Designing a nanobody against a ferric uptake regulator family protein

The site on this Enterobacterales ferric uptake regulator family protein mixes aromatic rings with arginines across helices, strands and a loop. A nanobody must cover greasy surface there while accommodating charged groups that are costly to take out of water. All structures and binding outcomes here come from computer prediction, not measurement.

Target sequence: MMLTRKRMRQTVPRQYVINVMENNKNKFLQVTEIYSLMKESHKIALSVIYRVTRDLYTAGILERRWNEYNGRLTYRLIDTMK

Starting nanobody: QVQLQESGGGLVQAGGSLRLSCAASGRTSSIFRVGWFRQAPGKEREFVAAVLVSDGSSYNADSVKGRFTISRDNAKNTVSLQMNSLKPEDTAVYYCAAESEDNENGYGWQYWGQGTQVTVSS

Folding the sequences together gives this model.
Amino acid sequence: MMLTRKRMRQTVPRQYVINVMENNKNKFLQVTEIYSLMKESHKIALSVIYRVTRDLYTAGILERRWNEYNGRLTYRLIDTMK
Amino acid sequence: QVQLQESGGGLVQAGGSLRLSCAASGRTSSIFRVGWFRQAPGKEREFVAAVLVSDGSSYNADSVKGRFTISRDNAKNTVSLQMNSLKPEDTAVYYCAAESEDNENGYGWQYWGQGTQVTVSS
């Protein structure tokens, strides 16, 4: 990978989240579950994951569903032909 | 560093309406989600409704769907819960809650108000 350190900060958390979602295509995940799935490999703050998931939803990459019991959001990759 | 204050609670007859308000103060710019919970005596606190600051998307628990409407006024830093067709089982202390993007805890709603009593008589 030939990215600069500046680009790594901007793209690396996004790519880590996408990788988790790709490995868990059949599940809706909360941000805390995404965090748990990557914390052994990557030290990404929860606040960053909250923002990344929102951005990926806005970009049409993730879909989301409300948890009816706790009012928190869960996310899954949109099932597209890509 | 965010303070939430509920208002609008009170006593109302079954079938009536109330409108609760939640005012936020302090470092509110990172708040991305605001919601309402309620707790009746002897019961666990339950989720009622939530709204996202970014796009106004909202969700209501099944127990209040069609009767309650959550809405936000970003210019005034307030979130309201319009409660219609009230039933005695809606009697509870209602709590406003909020979550910030910089929440390092991650497991709970981060900020809570003191609660406002709603009593529905019939």
């Amino acid at each position: 990978m030939m990215l600069t350190r500046k680009r790594m900060r901007q793209t690396v958390p996004r790519q880590y989240v996408i990788n988790v979602m790709e490995n868990n295509k059949n599940k809706f995940l909360q941000v805390t579950e995404i965090y748990s799935l990557m914390k052994e490999s990557h030290k990404i703050a929860l606040s960053v994951i909250y923002r990344v998931t929102r951005d990926l939803y806005t970009a049409g990459i993730l879909e989301r569903r409300w948890n009816e019991y706790n009012g928190r959001l869960t996310y899954r990759l949109i099932d597209t032909m890509k | 560093q965010v303070q939430l204050q509920e208002s609008g609670g009170g006593l109302v007859q079954a079938g009536g309406s109330l409108r609760l308000s939640c005012a936020a103060s302090g470092r509110t710019s990172s708040i991305f989600r605001v919601g309402w919970f309620r707790q009746a005596p002897g019961k666990e606190r339950e989720f009622v409704a939530a709204v996202l600051v970014s796009d106004g998307s909202s969700y209501n628990a099944d127990s209040v769907k069609g009767r309650f409407t959550i809405s936000r006024d970003n210019a005034k830093n307030t979130v309201s819960l319009q409660m219609n067709s009230l039933k005695p089982e809606d009697t509870a202390v209602y709590y406003c809650a909020a979550e910030s993007e910089d929440n390092e805890n991650g497991y709970g709603w981060q900020y809570w108000g003191q609660g406002t009593q709603v009593t529905v008589s019939s």

Numbering runs sequentially along each chain, not by an antibody scheme. Changes are always in the binder, and each variant is built from and compared with the best design so far.

1. What follows from F32D, S58F and G108A? In the binder, F32 lies against target Y50, S58 grazes target W66, and G108's backbone hydrogen-bonds to target R72. Computed binding goes up, and these changes carry forward. D32 keeps the ring contact and forms a salt bridge with target R54, while A108 rests against target R72. The charge pair may help, but no change is isolated.

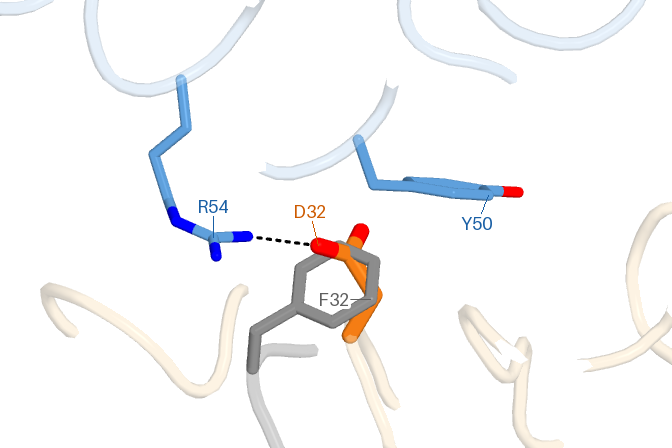
F32D beside target Y50 and R54, with the old side chain gray, the new one orange and target residues blue. The close-ups each come from a single predicted structure, whose polar contacts are dashed; a bond that most other predictions lack is treated as absent in the text.

2. How do S57Q, Y59H and S100G fare? Binder S57 hydrogen-bonds to target R64, Y59 lies against target W66 and E68, and S100 skims target Y50. This is a far poorer predicted binder, with no reliable placement. Histidine may cover the tryptophan less well than tyrosine does.

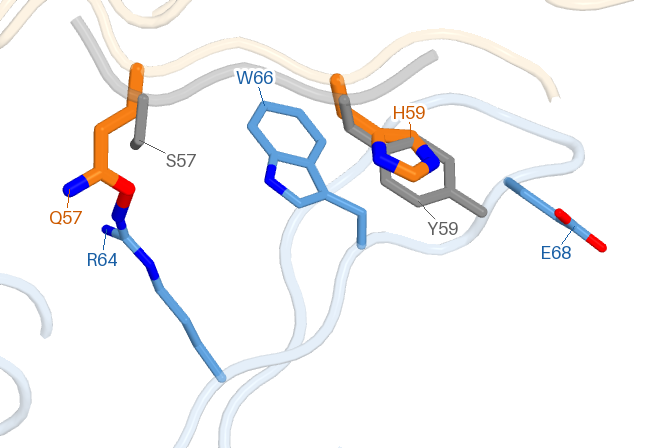
Y59H and S57Q with target R64, W66 and E68.

3. What do R33Y, D55W and S100V do? Binder R33 contacts target L73, D55 forms a salt bridge with target R64, and S100 brushes target Y50. Computed binding drops sharply, and the model cannot dock the variant convincingly. Lost charge pairing or added bulk could be responsible.

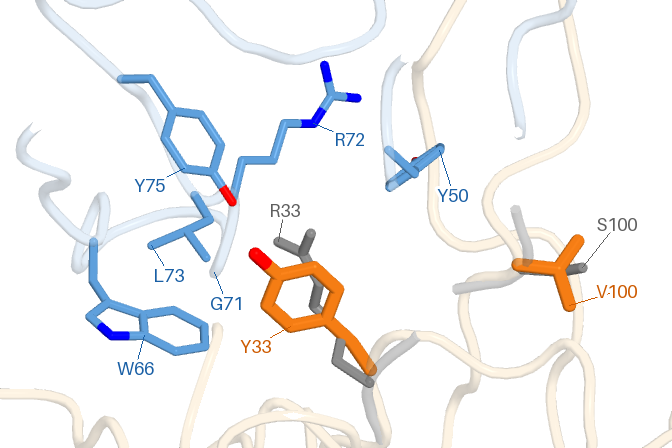
R33Y and S100V, overlaid on the earlier pose, near target Y50, W66, R72 and L73.

4. What about D55Q, Y59H and E104I? Binder D55 pairs with target R64, Y59 meets target W66 and E68, and E104 hydrogen-bonds to target Y35. Again computed binding falls far, leaving no trustworthy structure. Glutamine cannot replace an acid's charge, though the other changes may share the blame.

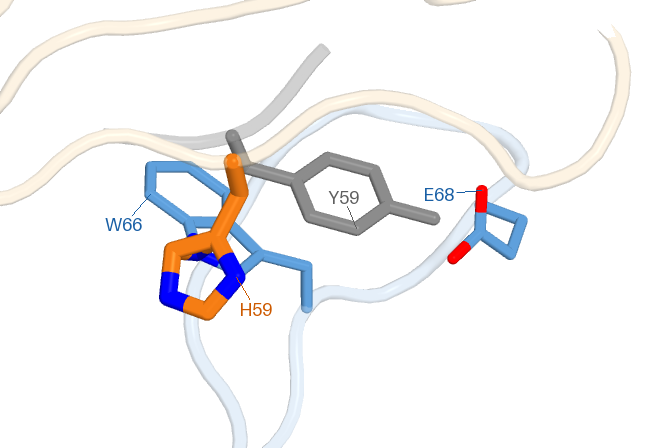
Y59H beside target W66 and E68.

5. Where do D32G, Y59H and S100G lead? Binder D32 meets target Y50 and R54, Y59 covers target W66 and E68, and S100 grazes target Y50. The result is a much poorer predicted binder with an uncertain position. Y59H recurs in these setbacks, making it a suspect, but it is never tested alone.

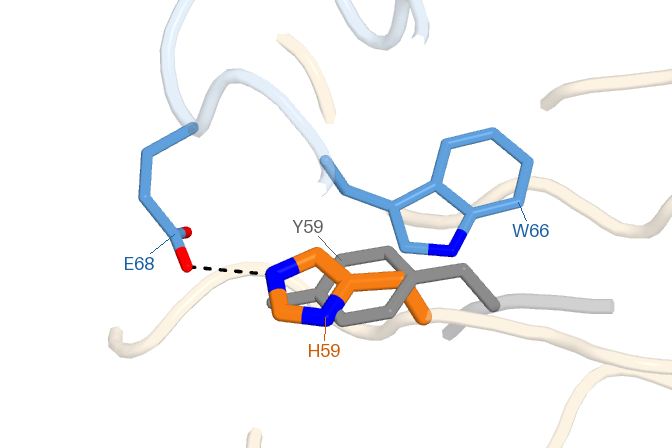
Y59H with target W66 and E68.

6. How does the design respond to D32Y, L52D and S57T? Binder D32 contacts target Y50 and R54, L52 nestles against target W66 and L73, and S57 hydrogen-bonds to target R64. Computed binding goes down steeply, with no dependable pose. Pressing a charged aspartate against hydrophobic surface is a plausible cause.

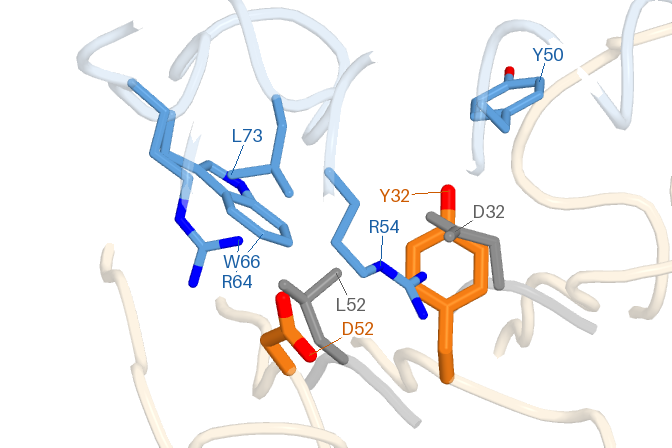
L52D and D32Y among target Y50, R54, W66 and L73.

7. What comes of F58S and W109Y? Binder F58 skims target W66, while W109 rests on target G71 and hydrogen-bonds to the backbone of target N70. This is a better predicted binder and becomes the best design so far. Y109 keeps the hydrogen bond, and binder R33 now bonds to target G71's backbone, though close to the like charge of target R72. Since position 58 remains peripheral, the smaller ring at 109 is the likelier contributor.

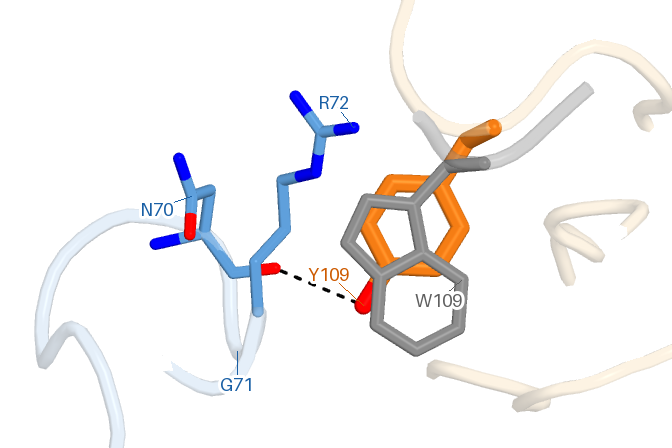
W109Y beside target N70, G71 and R72.

8. What happens with A50E, S54G and E101D? Binder A50 brushes target W66 and G71, and S54 touches target R54. Binder E101 lies along target S47 and Y50, bonds backbone to backbone with that serine, and pairs with target R54. Computed binding falls a long way, and no credible complex emerges. A glutamate at 50 may be too large and polar beside the tryptophan.

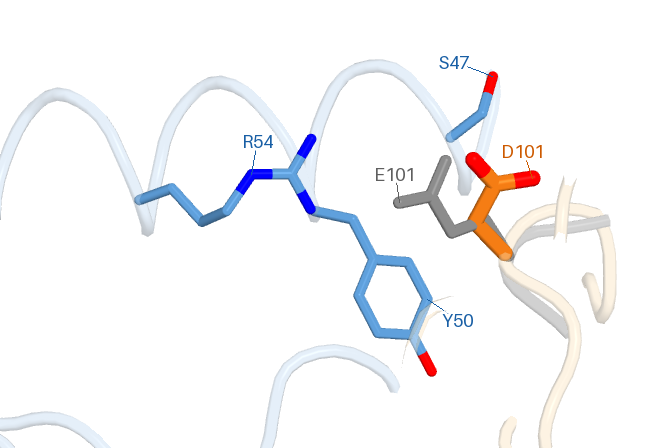
E101D, overlaid on the earlier pose, with target S47, Y50 and R54.

9. How do R33N, D55Y and Y109N perform? Binder R33 contacts target W66, G71 and R72, D55 pairs with target R64, and Y109 bonds to target N70's backbone. The variant is a far poorer predicted binder and cannot be placed reliably. Every replacement of D55 has accompanied such a loss, suggesting its charge matters, although other changes always come too.

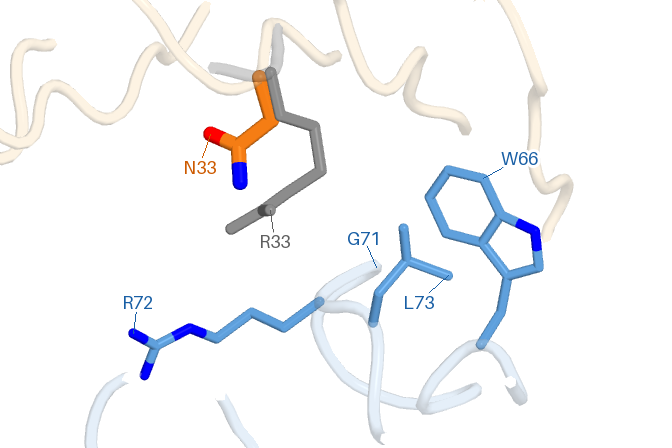
R33N, overlaid on the earlier pose, near target W66, G71, R72 and L73.

10. What is the effect of D102S and A108G? Binder D102 grazes target S47, and A108 rests against target R72. Computed binding goes down heavily. S102 makes no lasting contact, G108 only skims target Y50 and R72, and binder R33 loses its bond to target G71. These modest differences do not readily explain so large a fall.

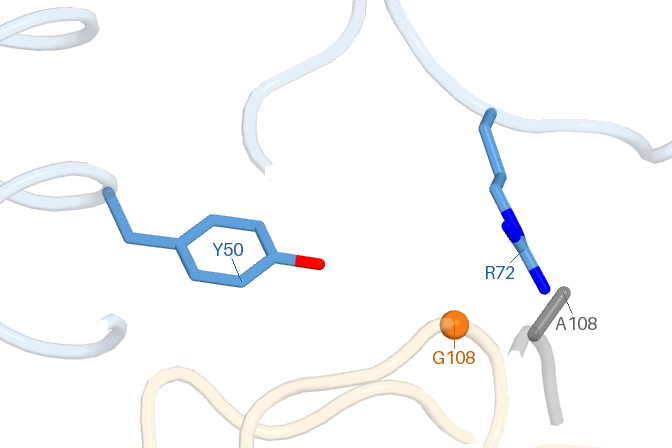
A108G near target Y50 and R72.

11. What do S57G, E101F and E104S bring? Binder S57 hydrogen-bonds to target R64, E101 engages target S47, Y50 and R54, and E104 bonds to target Y35. Computed binding stays about level, so the changes are not kept. The polar links disappear, but F101 still lies against target S47 and Y50. Those links may be dispensable, or new packing may offset their loss.

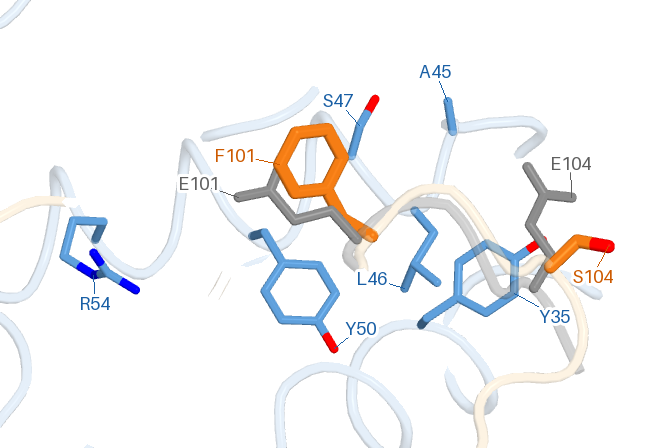
E101F and E104S with target Y35, S47, Y50 and R54.

12. How about R33S, S100I and E104D? Binder R33 touches target W66, G71 and R72, S100 brushes target Y50, and E104 bonds to target Y35. A poorer predicted binder results. S33 only grazes target W66, I100 adds little, and D104 loses steady contact. Binder Y109 also loses its bond to target N70, so the interface is perhaps less well filled and secured.

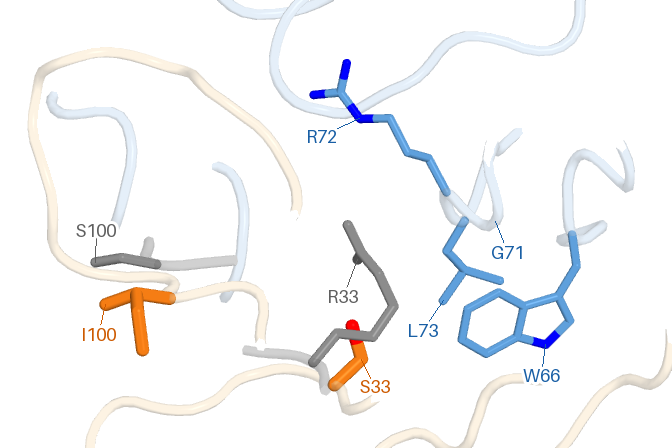
R33S and S100I, with target W66, G71, R72 and L73.

13. What follows from L52M, E99I and E104D? Binder L52 sits against target W66 and L73, E99 hydrogen-bonds to target Y50 and pairs with target R72, and E104 bonds to target Y35. Computed binding goes down. M52 keeps leucine's partners and D104 meets target L46, but I99 holds no steady contact. Losing the acid beside target R72 seems the likeliest cost.

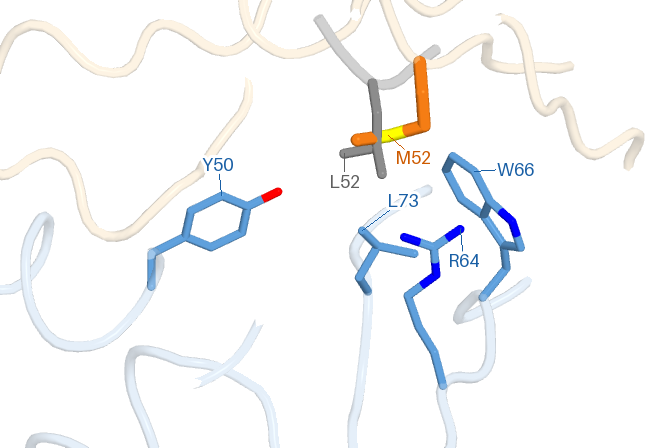
L52M among target Y50, R64, W66 and L73.

14. Where do D32F, R33T and A108G take the design? Binder D32 meets target Y50 and R54, R33 touches target W66, G71 and R72, and A108 rests on target R72. Computed binding rises greatly, making this the best design so far. F32 spans target Y50 and L73, T33 lies against target W66, and binder Y109 settles on target G71 and R72. Threonine may relieve charge repulsion while packing better than serine, though its share is not isolated. Glycine at 108 is evidently acceptable in this setting.

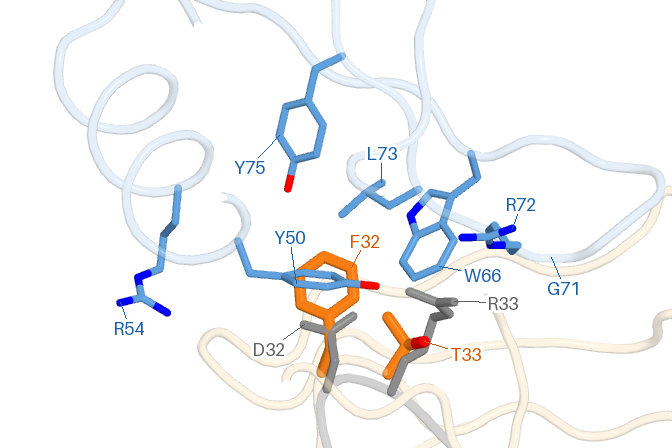
R33T and D32F near target Y50, W66, R72 and L73.

15. What results from E101S, D102E and N103I? Binder E101 engages target S47, Y50 and R54, while D102 and N103 skim target S47 and L46 respectively. This is a poorer predicted binder. S101 keeps the backbone bond and ring contact but loses the salt bridge, and the other changes add little. Unlike phenylalanine, serine may be too small to compensate.

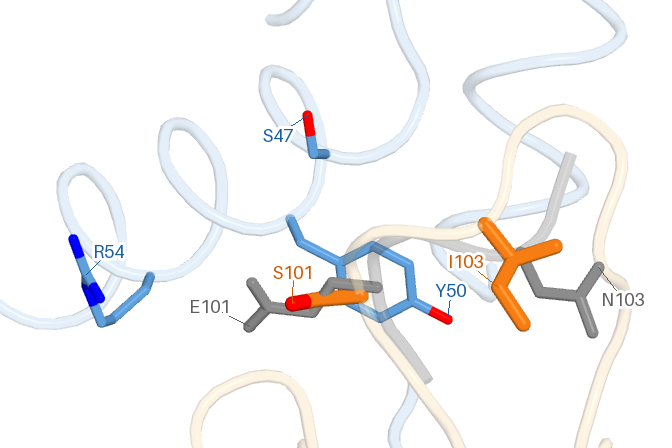
E101S and N103I, with target S47, Y50 and R54.

16. How do F32M, Y59R and Y109Q fare? Binder F32 lies against target Y50 and L73, Y59 against target W66 and E68, and Y109 against target G71 and R72, bonding to the glycine's backbone. Computed binding drops far, and the nanobody shifts. M32 meets target S47 and Y50, R59 retains only target W66, and Q109 loses steady contact. Removing these rings together probably costs the flat surfaces that seat the binder.

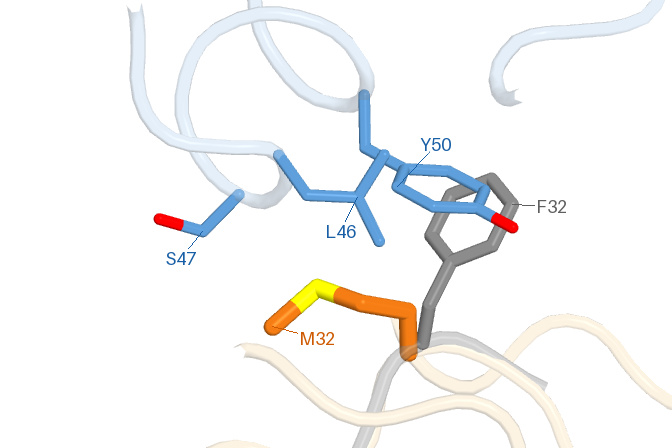
F32M with target L46, S47 and Y50, the old binder overlaid on the new pose.

The best design overall is variant 14, a far better predicted binder than the start. After the reversions, it differs only by R33T and W109Y.

Final nanobody: QVQLQESGGGLVQAGGSLRLSCAASGRTSSIFTVGWFRQAPGKEREFVAAVLVSDGSSYNADSVKGRFTISRDNAKNTVSLQMNSLKPEDTAVYYCAAESEDNENGYGYQYWGQGTQVTVSS

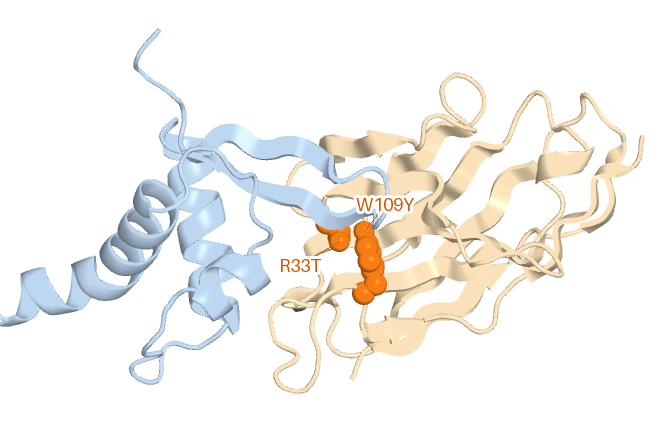
The final complex, target pale blue and binder pale orange, with side chains that differ from the start as orange spheres.

The predictions favor a binder that covers target Y50, W66 and L73 with aromatic or hydrophobic side chains, here F32, L52 and Y59, with small A50 and compact, neutral T33 alongside. Tyrosine at binder 109 suits the surface at target G71 and R72. Acids face the target's arginines: binder D55 meets R64, E99 meets R72, and E101 meets R54, though phenylalanine at 101 is tolerated in one combination.

They disfavor acids at binder 50 and 52, loss of the acids at 55 and 99, and replacement of the tyrosines at 59 and 109 with the residues tried. Because changes always come in groups, each single-position preference remains an inference.